# Substitutions at the interface of a nanobody with a Gemella UPF0122 protein

## The starting complex

The starting design was a nanobody (VHH) modelled against a largely helical surface of its target, the UPF0122 protein HMPREF1983_00499 from Gemella.

Target sequence: MEIEKIIQITQLYDFYSELLSEKQKQYLNDYFFYDLSLTEISENYSISKQAVSNNIKRTVAELEQFEEKLNLIKLNNERLFLLNEIKKITDNRDILDYIYQLEKLEN

Starting nanobody: EVQLVESGGGLVQPGRSLTLSCAASGSISGSDYMGWYRQAPGKQRELVAAIHNDYPLPADSVKGRFTISRDNAKNSIYLQMNSLRPEDTALYYCARLYIFSPPNNYWGQGTQVTVSS

Predicted starting complex, target first:
């Protein structure tokens, strides 16, 4: 799997994982964050390798659909860009303080 | 504004090692995806390794040879390159990854790595 695709999936997971079932989260964590093989995951949960693979593929598709419909990552990136642009054109301390507060609220 | 400055490149023989450094002039969020890209003459820029928090992810072409790391105290990202090969010759860039939106810029000058006998 290409590195860019793996990074896409991990970003999607960061933003949307709470919309997933516990099983979906477990399989994605094991596969993408703990670097376990499909074989190792299948053995850990006593299910077929194909069942693990199918669950992961379906989960990735759901994450992609969440971003396609909600655009939370895209909008977050655009908002951060605009906040940085405002910082470049002002030295007003009150405005800068509000921008810093807005940046902290993203967490 | 955060500026990213690459350093540590040079001319080395095949099989040797180099450590590239990427210094940030401002604060980098711990949740940011950071990475090293490279571009050889006549080729497209490619992502070589990425890091998010402390989770490193090398590209398959360099897996086992290159290691990306982060030092938050120094506001810096590193690329340890071992077992260098002539095909690793390229201009190397550090950057923030904006996979769902194009980066709004700005590749720095990069640091040249040349692997030649």
């Amino acid at each position: 799997m290409e590195i860019e695709k793996i990074i896409q999936i991990t970003q999607l997971y960061d933003f949307y994982s709470e919309l997933l079932s516990e099983k979906q989260k477990q399989y994605l964590n094991d596969y993408f964050f703990y670097d376990l093989s499909l074989t190792e995951i299948s053995e850990n949960y006593s299910i077929s390798k194909q069942a693990v693979s199918n669950n992961i593929k379906r989960t990735v598709a759901e994450l992609e659909q969440f971003e396609e419909k909600l655009n939370l990552i895209k909008l977050n990136n655009e908002r951060l860009f605009l906040l940085n642009e405002i910082k470049k054109i002002t030295d007003n301390r009150d405005i800068l303080d509000y921008i810093y507060q807005l940046e902290k609220l993203e967490n | 504004e955060v500026q990213l400055v690459e350093s540590g490149g040079g001319l080395v023989q095949p099989g040797r090692s180099l450590t590239l450094s990427c210094a940030a002039s401002g604060s980098i969020s711990g949740s940011d995806y950071m990475g090293w890209y490279r571009q050889a003459p006549g080729k497209q820029r490619e992502l070589v390794a990425a890091i998010h928090n402390d989770y490193p992810l090398p590209a398959d072409s360099v897996k086992g040879r290159f290691t990306i790391s982060r030092d938050n105290a120094k506001n810096s990202i590193y690329l340890q390159m071992n077992s260098l090969r002539p095909e690793d010759t390229a201009l190397y860039y550090c950057a923030r990854l904006y996979i769902f939106s194009p980066p709004n810029n700005y590749w720095g000058q990069g640091t040249q790595v040349t692997v030649s006998s």

Residues are numbered sequentially along each chain, not by an antibody scheme. In CDR1, Tyr33 lay against target Ile7, Thr10 and Gln11 and hydrogen-bonded to Thr10, Gln11 and Asp14. In CDR2, His52 also bonded to target Asp14, while Tyr55 met target Phe33. CDR3 placed Ile99 and Phe100 across target Ile7, Gln8, Gln11, Leu12 and Ile73. Binder Leu47, Leu57 and Ala59 gathered around target Ile3.

Structures and outcomes alike were computational, with every comparison decided by a model's assessment of the predicted interface rather than by an assay. Each trial was built on and compared with the parent sequence, meaning the best design up to that point.

## CDR2 and CDR3 against the target surface

Trial 1 introduced Ala59→Phe/Arg96→Ser. Ala59 in CDR2 had rested against target Ile3, and Arg96 in CDR3 had grazed target Leu80. The variant ranked far worse and was discarded. It could not be placed on the target with confidence, so contacts offered no explanation, and neither substitution could be blamed individually.

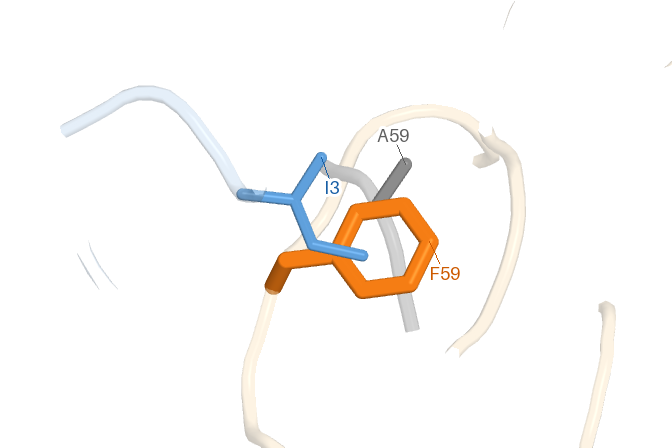
Ala59→Phe near target Ile3, with the variant overlaid on the parent's pose (old side chain gray, new side chain orange, target residues blue). These views use one predicted model apiece and draw its polar contacts as dashes; the text follows the consensus of the predictions, so the two can differ.

In trial 2, Leu57→Ala/Pro58→Tyr altered adjacent CDR2 residues. Leu57 had contacted target Ile3 and Ile6, whereas Pro58 had only brushed Ile3. The pair was predicted to be advantageous and entered the parent sequence. Ala57 kept the contact with target Ile3 but not Ile6, Tyr58 remained marginal, and binder Ala59 loosened from Ile3. These contacts did not explain the gain, which may have reflected a change in local backbone conformation.

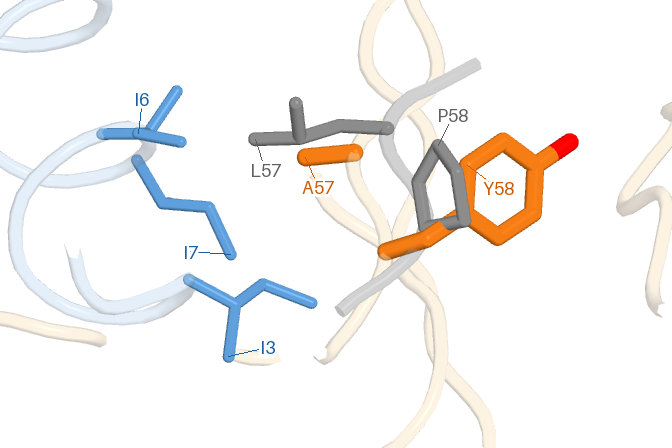
Leu57→Ala/Pro58→Tyr beside target Ile3, Ile6 and Ile7.

Trial 3 tested Asn104→Arg in CDR3, where the asparagine had leaned on target Phe81. The ranking was essentially unchanged, and the parent sequence stood. Arg104 met the same aromatic ring, suggesting that either side chain could serve in this background.

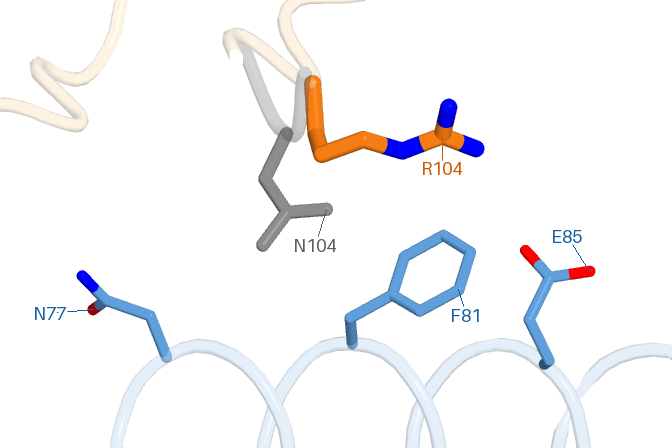
Asn104→Arg with target Asn77, Phe81 and Glu85.

Trial 4 combined Tyr98→Leu/Ile99→Leu in CDR3. Tyr98 had lain against target Asn77, and Ile99 against target Ile7 and Gln8. The substitutions were predicted to be tolerated but were not carried forward. Leu98 scarcely reached Asn77, Leu99 preserved the isoleucine's contacts, and framework Leu47 gained contact with target Glu4. The similar size and hydrophobicity of leucine and isoleucine probably limited the disturbance.

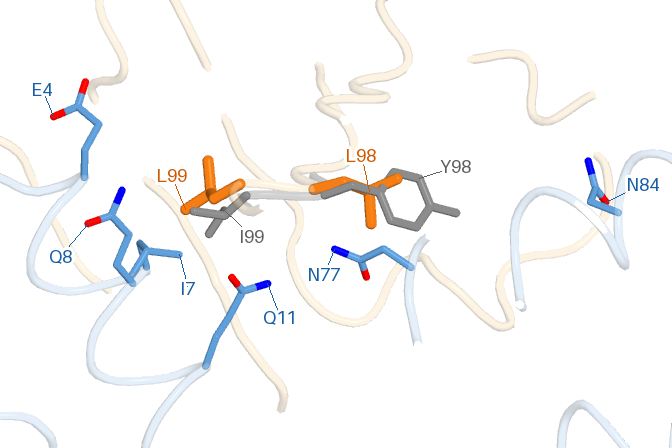
Tyr98→Leu/Ile99→Leu among target Glu4, Ile7, Gln8, Gln11, Asn77 and Asn84.

In trial 5, Tyr55→Thr replaced the CDR2 residue that sat against target Phe33. By the model, this variant was less likely to bind, and it was dropped. Thr55 made no consistent contact with the target, although binder Leu47 and His52 picked up target Glu4 and Thr10, respectively. Threonine was probably too short to replace the contact between aromatic rings.

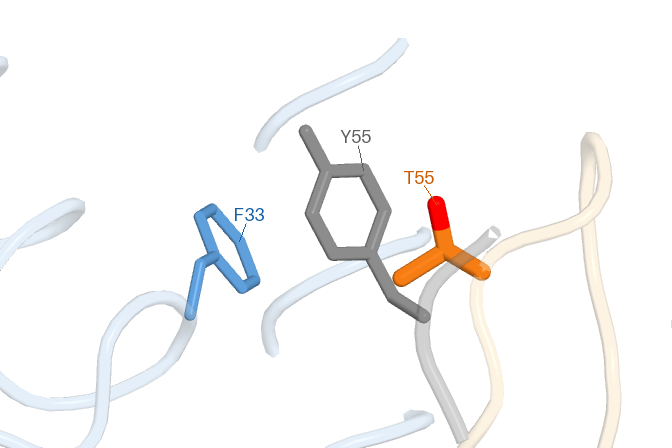
Tyr55→Thr opposite target Phe33.

## CDR3 and the polar patch around target Gln11 and Asp14

Trial 6 made the single substitution Ile99→Pro, at the CDR3 position facing target Ile7 and Gln8. It ranked higher and became the parent sequence. Pro99 retained both contacts, added packing against target Gln11 and formed a backbone hydrogen bond to Gln8. Elsewhere, binder Leu47 gained target Glu4, and binder Ala50 lost Ile7. Because its ring restricts the backbone, proline may have held CDR3 in a shape that fitted this helix more closely.

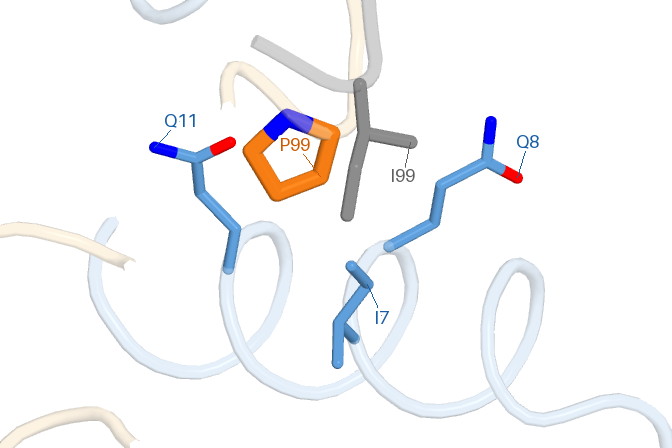
Ile99→Pro against target Ile7, Gln8 and Gln11.

Trial 7 applied Asn104→Arg to the updated parent sequence, in which Asn104 only skimmed target Phe81. The substitution was predicted to be damaging and was not kept. Arg104 nevertheless lay against Phe81 and formed a salt bridge with target Glu78, so the contacts did not account for the decline. Exposed salt bridges often yield little once the costs of shedding water and ordering a long side chain are paid.

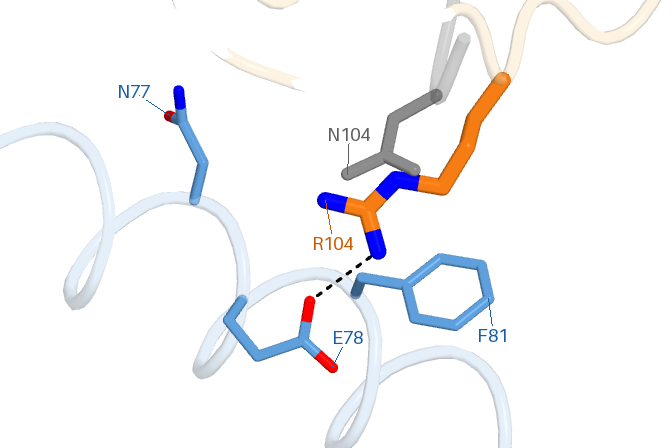
Asn104→Arg near target Asn77, Glu78 and Phe81.

Trial 8 introduced His52→Arg/Pro99→His. His52 had hydrogen-bonded to target Asp14, and Pro99 had fitted against target Ile7, Gln8 and Gln11. The variant was far less likely to bind, by the model, and was set aside. Arg52 formed a salt bridge with Asp14, but His99 contacted target Asn77 in place of the proline's partners. Binder Tyr33 also lost its hydrogen bonds to target Asp14 and the Gln11 backbone. Disruption of this central cluster was the likely cause, though either substitution could have contributed.

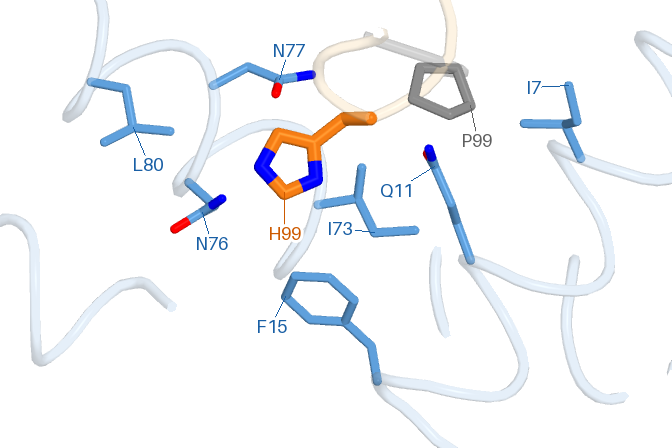
Pro99→His with surrounding target residues, including Ile7, Gln11, Ile73 and Asn77.

In trial 9, Tyr33→Pro changed the CDR1 residue that lay on target Ile7 and Gln11 and hydrogen-bonded to Thr10, Asp14 and the Gln11 backbone. It ranked lower than the parent sequence, which was retained. Pro33 preserved the packing but none of the hydrogen bonds. Binder His52 switched its bond from target Asp14 to Thr10, and binder Ala50 regained target Ile7. Nonpolar contact alone apparently could not replace a tyrosine whose hydroxyl can reach into this polar patch.

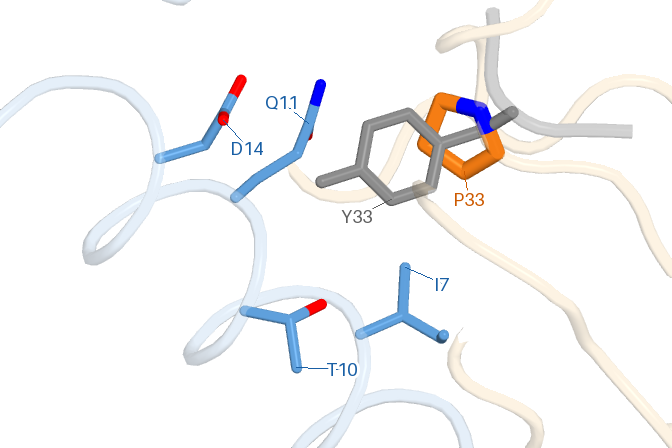
Tyr33→Pro facing target Ile7, Thr10, Gln11 and Asp14.

## The flanks of CDR2 and CDR3

Trial 10 paired Pro56→Ser/Asn104→Arg. Pro56 in CDR2 had no persistent target contact, and Asn104 was just within reach of target Phe81. The combination ranked worse and was not adopted. Ser56 stayed unengaged, while Arg104 again met target Glu78 and Phe81. Binder Tyr55 added target Ile6 and Thr10, and binder Ala50 added target Ile7. The extra contacts did not explain the result, which resembled that of Arg104 alone in trial 7.

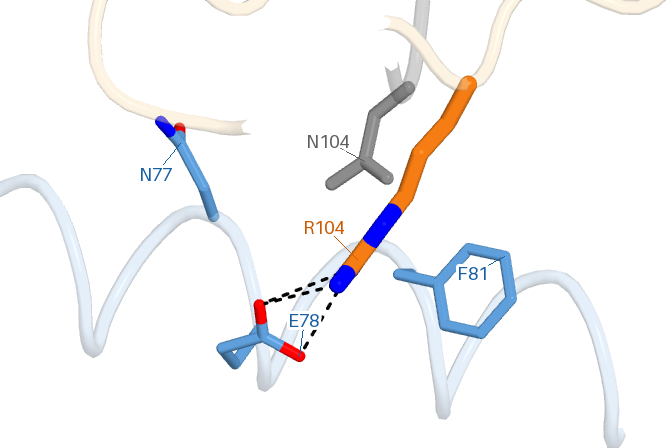
Asn104→Arg in trial 10, with target Asn77, Glu78 and Phe81.

Trial 11 tested Asp54→Asn/Asn104→Arg, changing another CDR2 residue without a stable target partner together with the asparagine beside target Phe81. This pair was predicted to be damaging, leaving the parent sequence in place. Asn54 found no partner, Arg104 repeated its salt bridge and ring contact, and binder Ala50 reached target Ile7. The arginine shared by trials 7, 10 and 11 was the simplest explanation, although Asn54 was never examined alone.

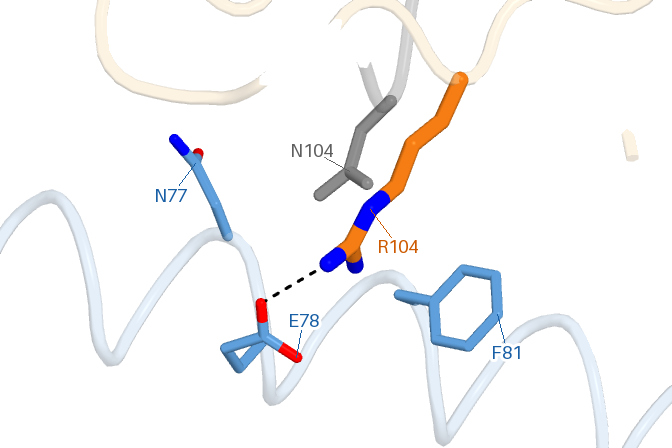
Asn104→Arg in trial 11, alongside target Asn77, Glu78 and Phe81.

In trial 12, Tyr98→Phe/Ser101→Asp altered two CDR3 residues facing target Asn77. Tyr98 had rested against it and Ser101 had hydrogen-bonded to it. By the model, the variant was more likely to bind, and it became the parent sequence. Both new residues made only glancing contact with Asn77, so no added interaction explained the improvement. An effect on loop shape or charge was possible, but could not be assigned to either substitution.

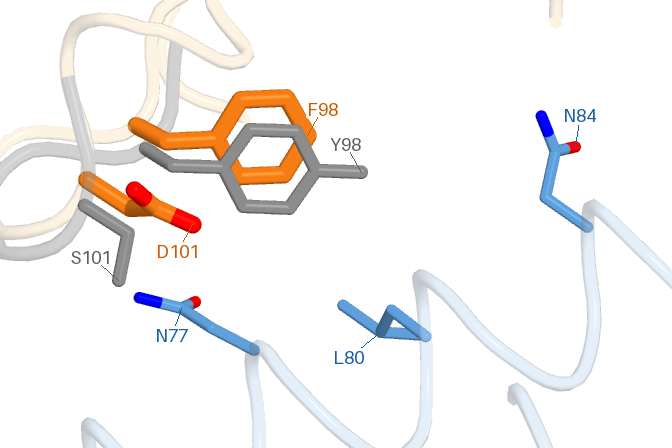
Tyr98→Phe/Ser101→Asp near target Asn77, Leu80 and Asn84.

## The CDR3 tip and CDR2 along the N-terminal helix

Trial 13 introduced Pro99→Leu, where proline had contacted target Ile7, Gln8 and Gln11. The variant ranked far lower and was discarded. Leu99 kept the backbone hydrogen bond to Gln8, but its packing shifted to target Glu4 and Ile7. That bond was therefore unlikely to explain proline's advantage by itself, and the constrained backbone or the fit against Gln11 seemed more important.

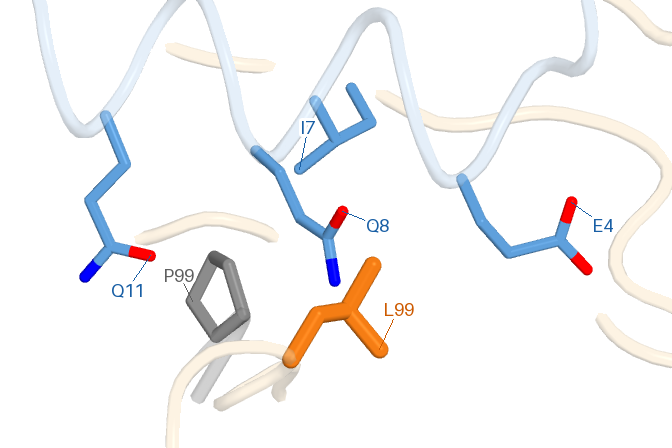
Pro99→Leu beside target Glu4, Ile7, Gln8 and Gln11.

Trial 14 made Ala59→Met at a CDR2 position that now only grazed target Ile3. Methionine was predicted to be tolerated, and the parent sequence kept alanine. The longer side chain engaged Ile3 no more closely, consistent with a position at the rim of the interface.

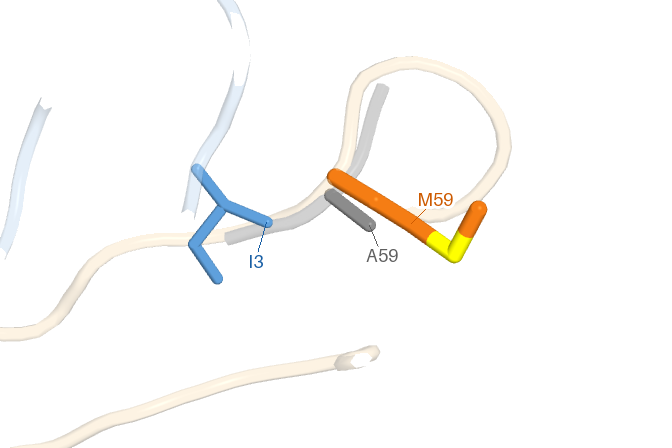
Ala59→Met near target Ile3.

Trial 15 combined Tyr55→Met/Pro99→Gly. Tyr55 had met target Phe33, while Pro99 had sat on target Ile7, Gln8 and Gln11. The pair was predicted to be strongly damaging and was not retained. Met55 still reached Phe33, but Gly99 only brushed target Gln11 and Asn77, and binder Tyr33 lost its bond to the Gln11 backbone. Glycine's flexibility and lack of a side chain plausibly loosened the central contacts, although a cost from Met55 could not be excluded.

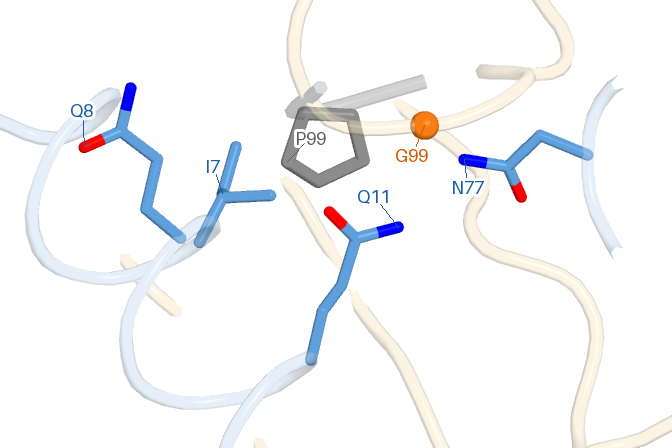
Pro99→Gly with target Ile7, Gln8, Gln11 and Asn77.

In trial 16, Ala59→Glu placed an acidic residue where alanine had lightly touched target Ile3. The variant ranked about level with the parent sequence and did not replace it. Glu59 was equally peripheral, and its charge could probably remain in solvent.

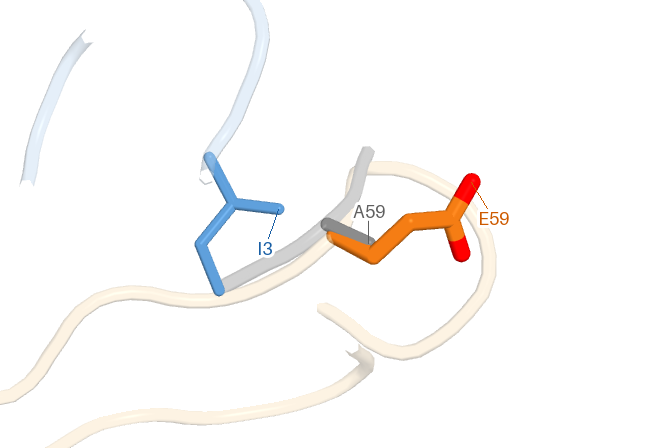
Ala59→Glu next to target Ile3.

Trial 17 introduced Asn53→Arg/Phe100→Leu. Asn53 in CDR2 had made slight contact with target Asp14, and Phe100 in CDR3 had nestled among target Gln8, Gln11, Leu12 and Ile73. The variant ranked worse and was dropped. Arg53 formed a salt bridge with Asp14, while binder Tyr33 lost its hydrogen bond to that residue. Leu100 kept most of the phenylalanine's contacts but exchanged packing against Gln11 for a backbone hydrogen bond. Competition for Asp14, poorer filling by leucine, or both may have been responsible.

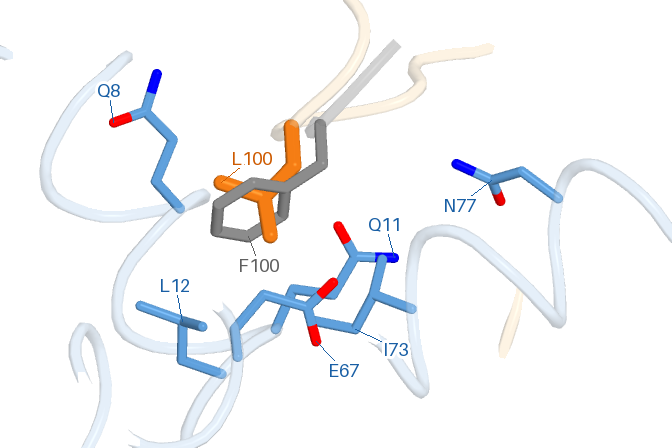
Phe100→Leu among target Gln8, Gln11, Leu12, Glu67, Ile73 and Asn77.

Trial 18 tested Pro99→Ile, returning the starting residue to the position where proline met target Ile7, Gln8 and Gln11. The model rated it less likely to bind, so proline stayed. Ile99 contacted target Glu4, Ile7 and Gln8, but lacked both the Gln11 packing and the backbone bond to Gln8. This mirrored trial 6 and suggested that shape mattered more here than hydrophobic bulk.

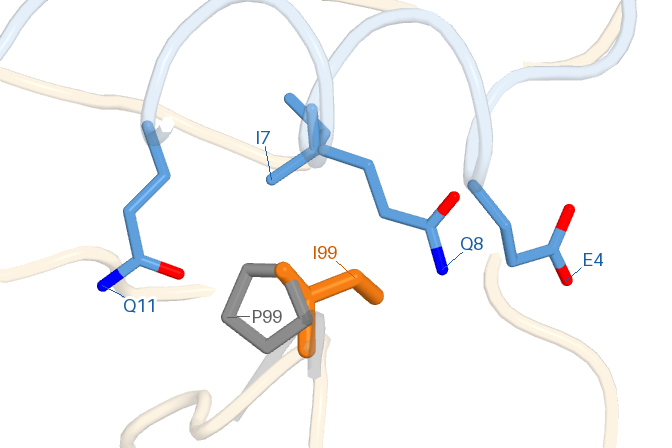
Pro99→Ile against target Glu4, Ile7, Gln8 and Gln11.

## The interface as a whole

The best design came from trial 12 and carried Leu57→Ala/Pro58→Tyr/Tyr98→Phe/Ile99→Pro/Ser101→Asp. It ranked far better than the starting design, and its interface was predicted with confidence.

Final nanobody: EVQLVESGGGLVQPGRSLTLSCAASGSISGSDYMGWYRQAPGKQRELVAAIHNDYPAYADSVKGRFTISRDNAKNSIYLQMNSLRPEDTALYYCARLFPFDPPNNYWGQGTQVTVSS

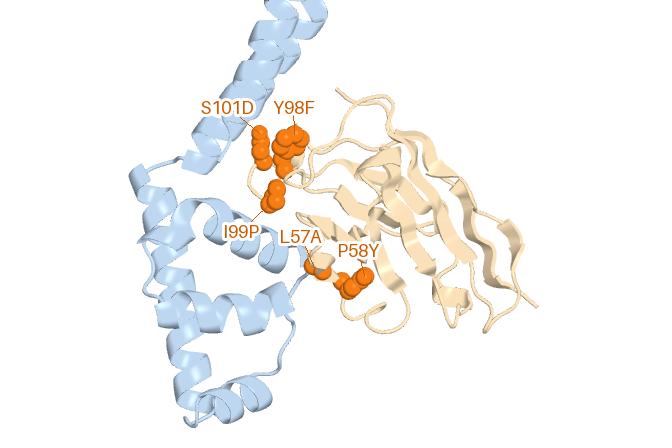
The whole final complex, with the target pale blue, the binder pale orange and side chains that differ from the start shown as orange spheres.

The predictions favored a binder centered on the target's N-terminal helix. At binder position 99 they preferred proline, the only residue tried there that packed against target Gln11 as well as Ile7 and Gln8. Beside it, the large hydrophobic ring of Phe100 spanned target Gln8, Gln11, Leu12 and Ile73. Position 33 was better served by a hydrogen-bonding tyrosine than by proline, and shared target Asp14 with binder His52. Position 55 appeared to need a side chain large enough to reach target Phe33. Support for His52 and Phe100 was less direct, because neither was substituted alone.

Around this core, binder Leu47 and Ala57 supplied nonpolar contact with target Ile3. Framework Lys63 formed a salt bridge with target Asp35, and the backbone of binder Glu1 bonded to target Asn84. Ala57 with Tyr58, and Phe98 with Asp101, were favored as pairs, whereas position 59 accepted methionine or glutamate without benefit.

The predictions argued against replacing binder Pro99, removing the hydrogen bonds of Tyr33, shortening Tyr55 to threonine, or placing arginine at 104 once Pro99 was present. Every variant in which a new arginine formed a salt bridge to target Asp14 or Glu78 ranked lower, so the model favored preserving the close fit and hydrogen bonds along the helix over adding those charge pairs.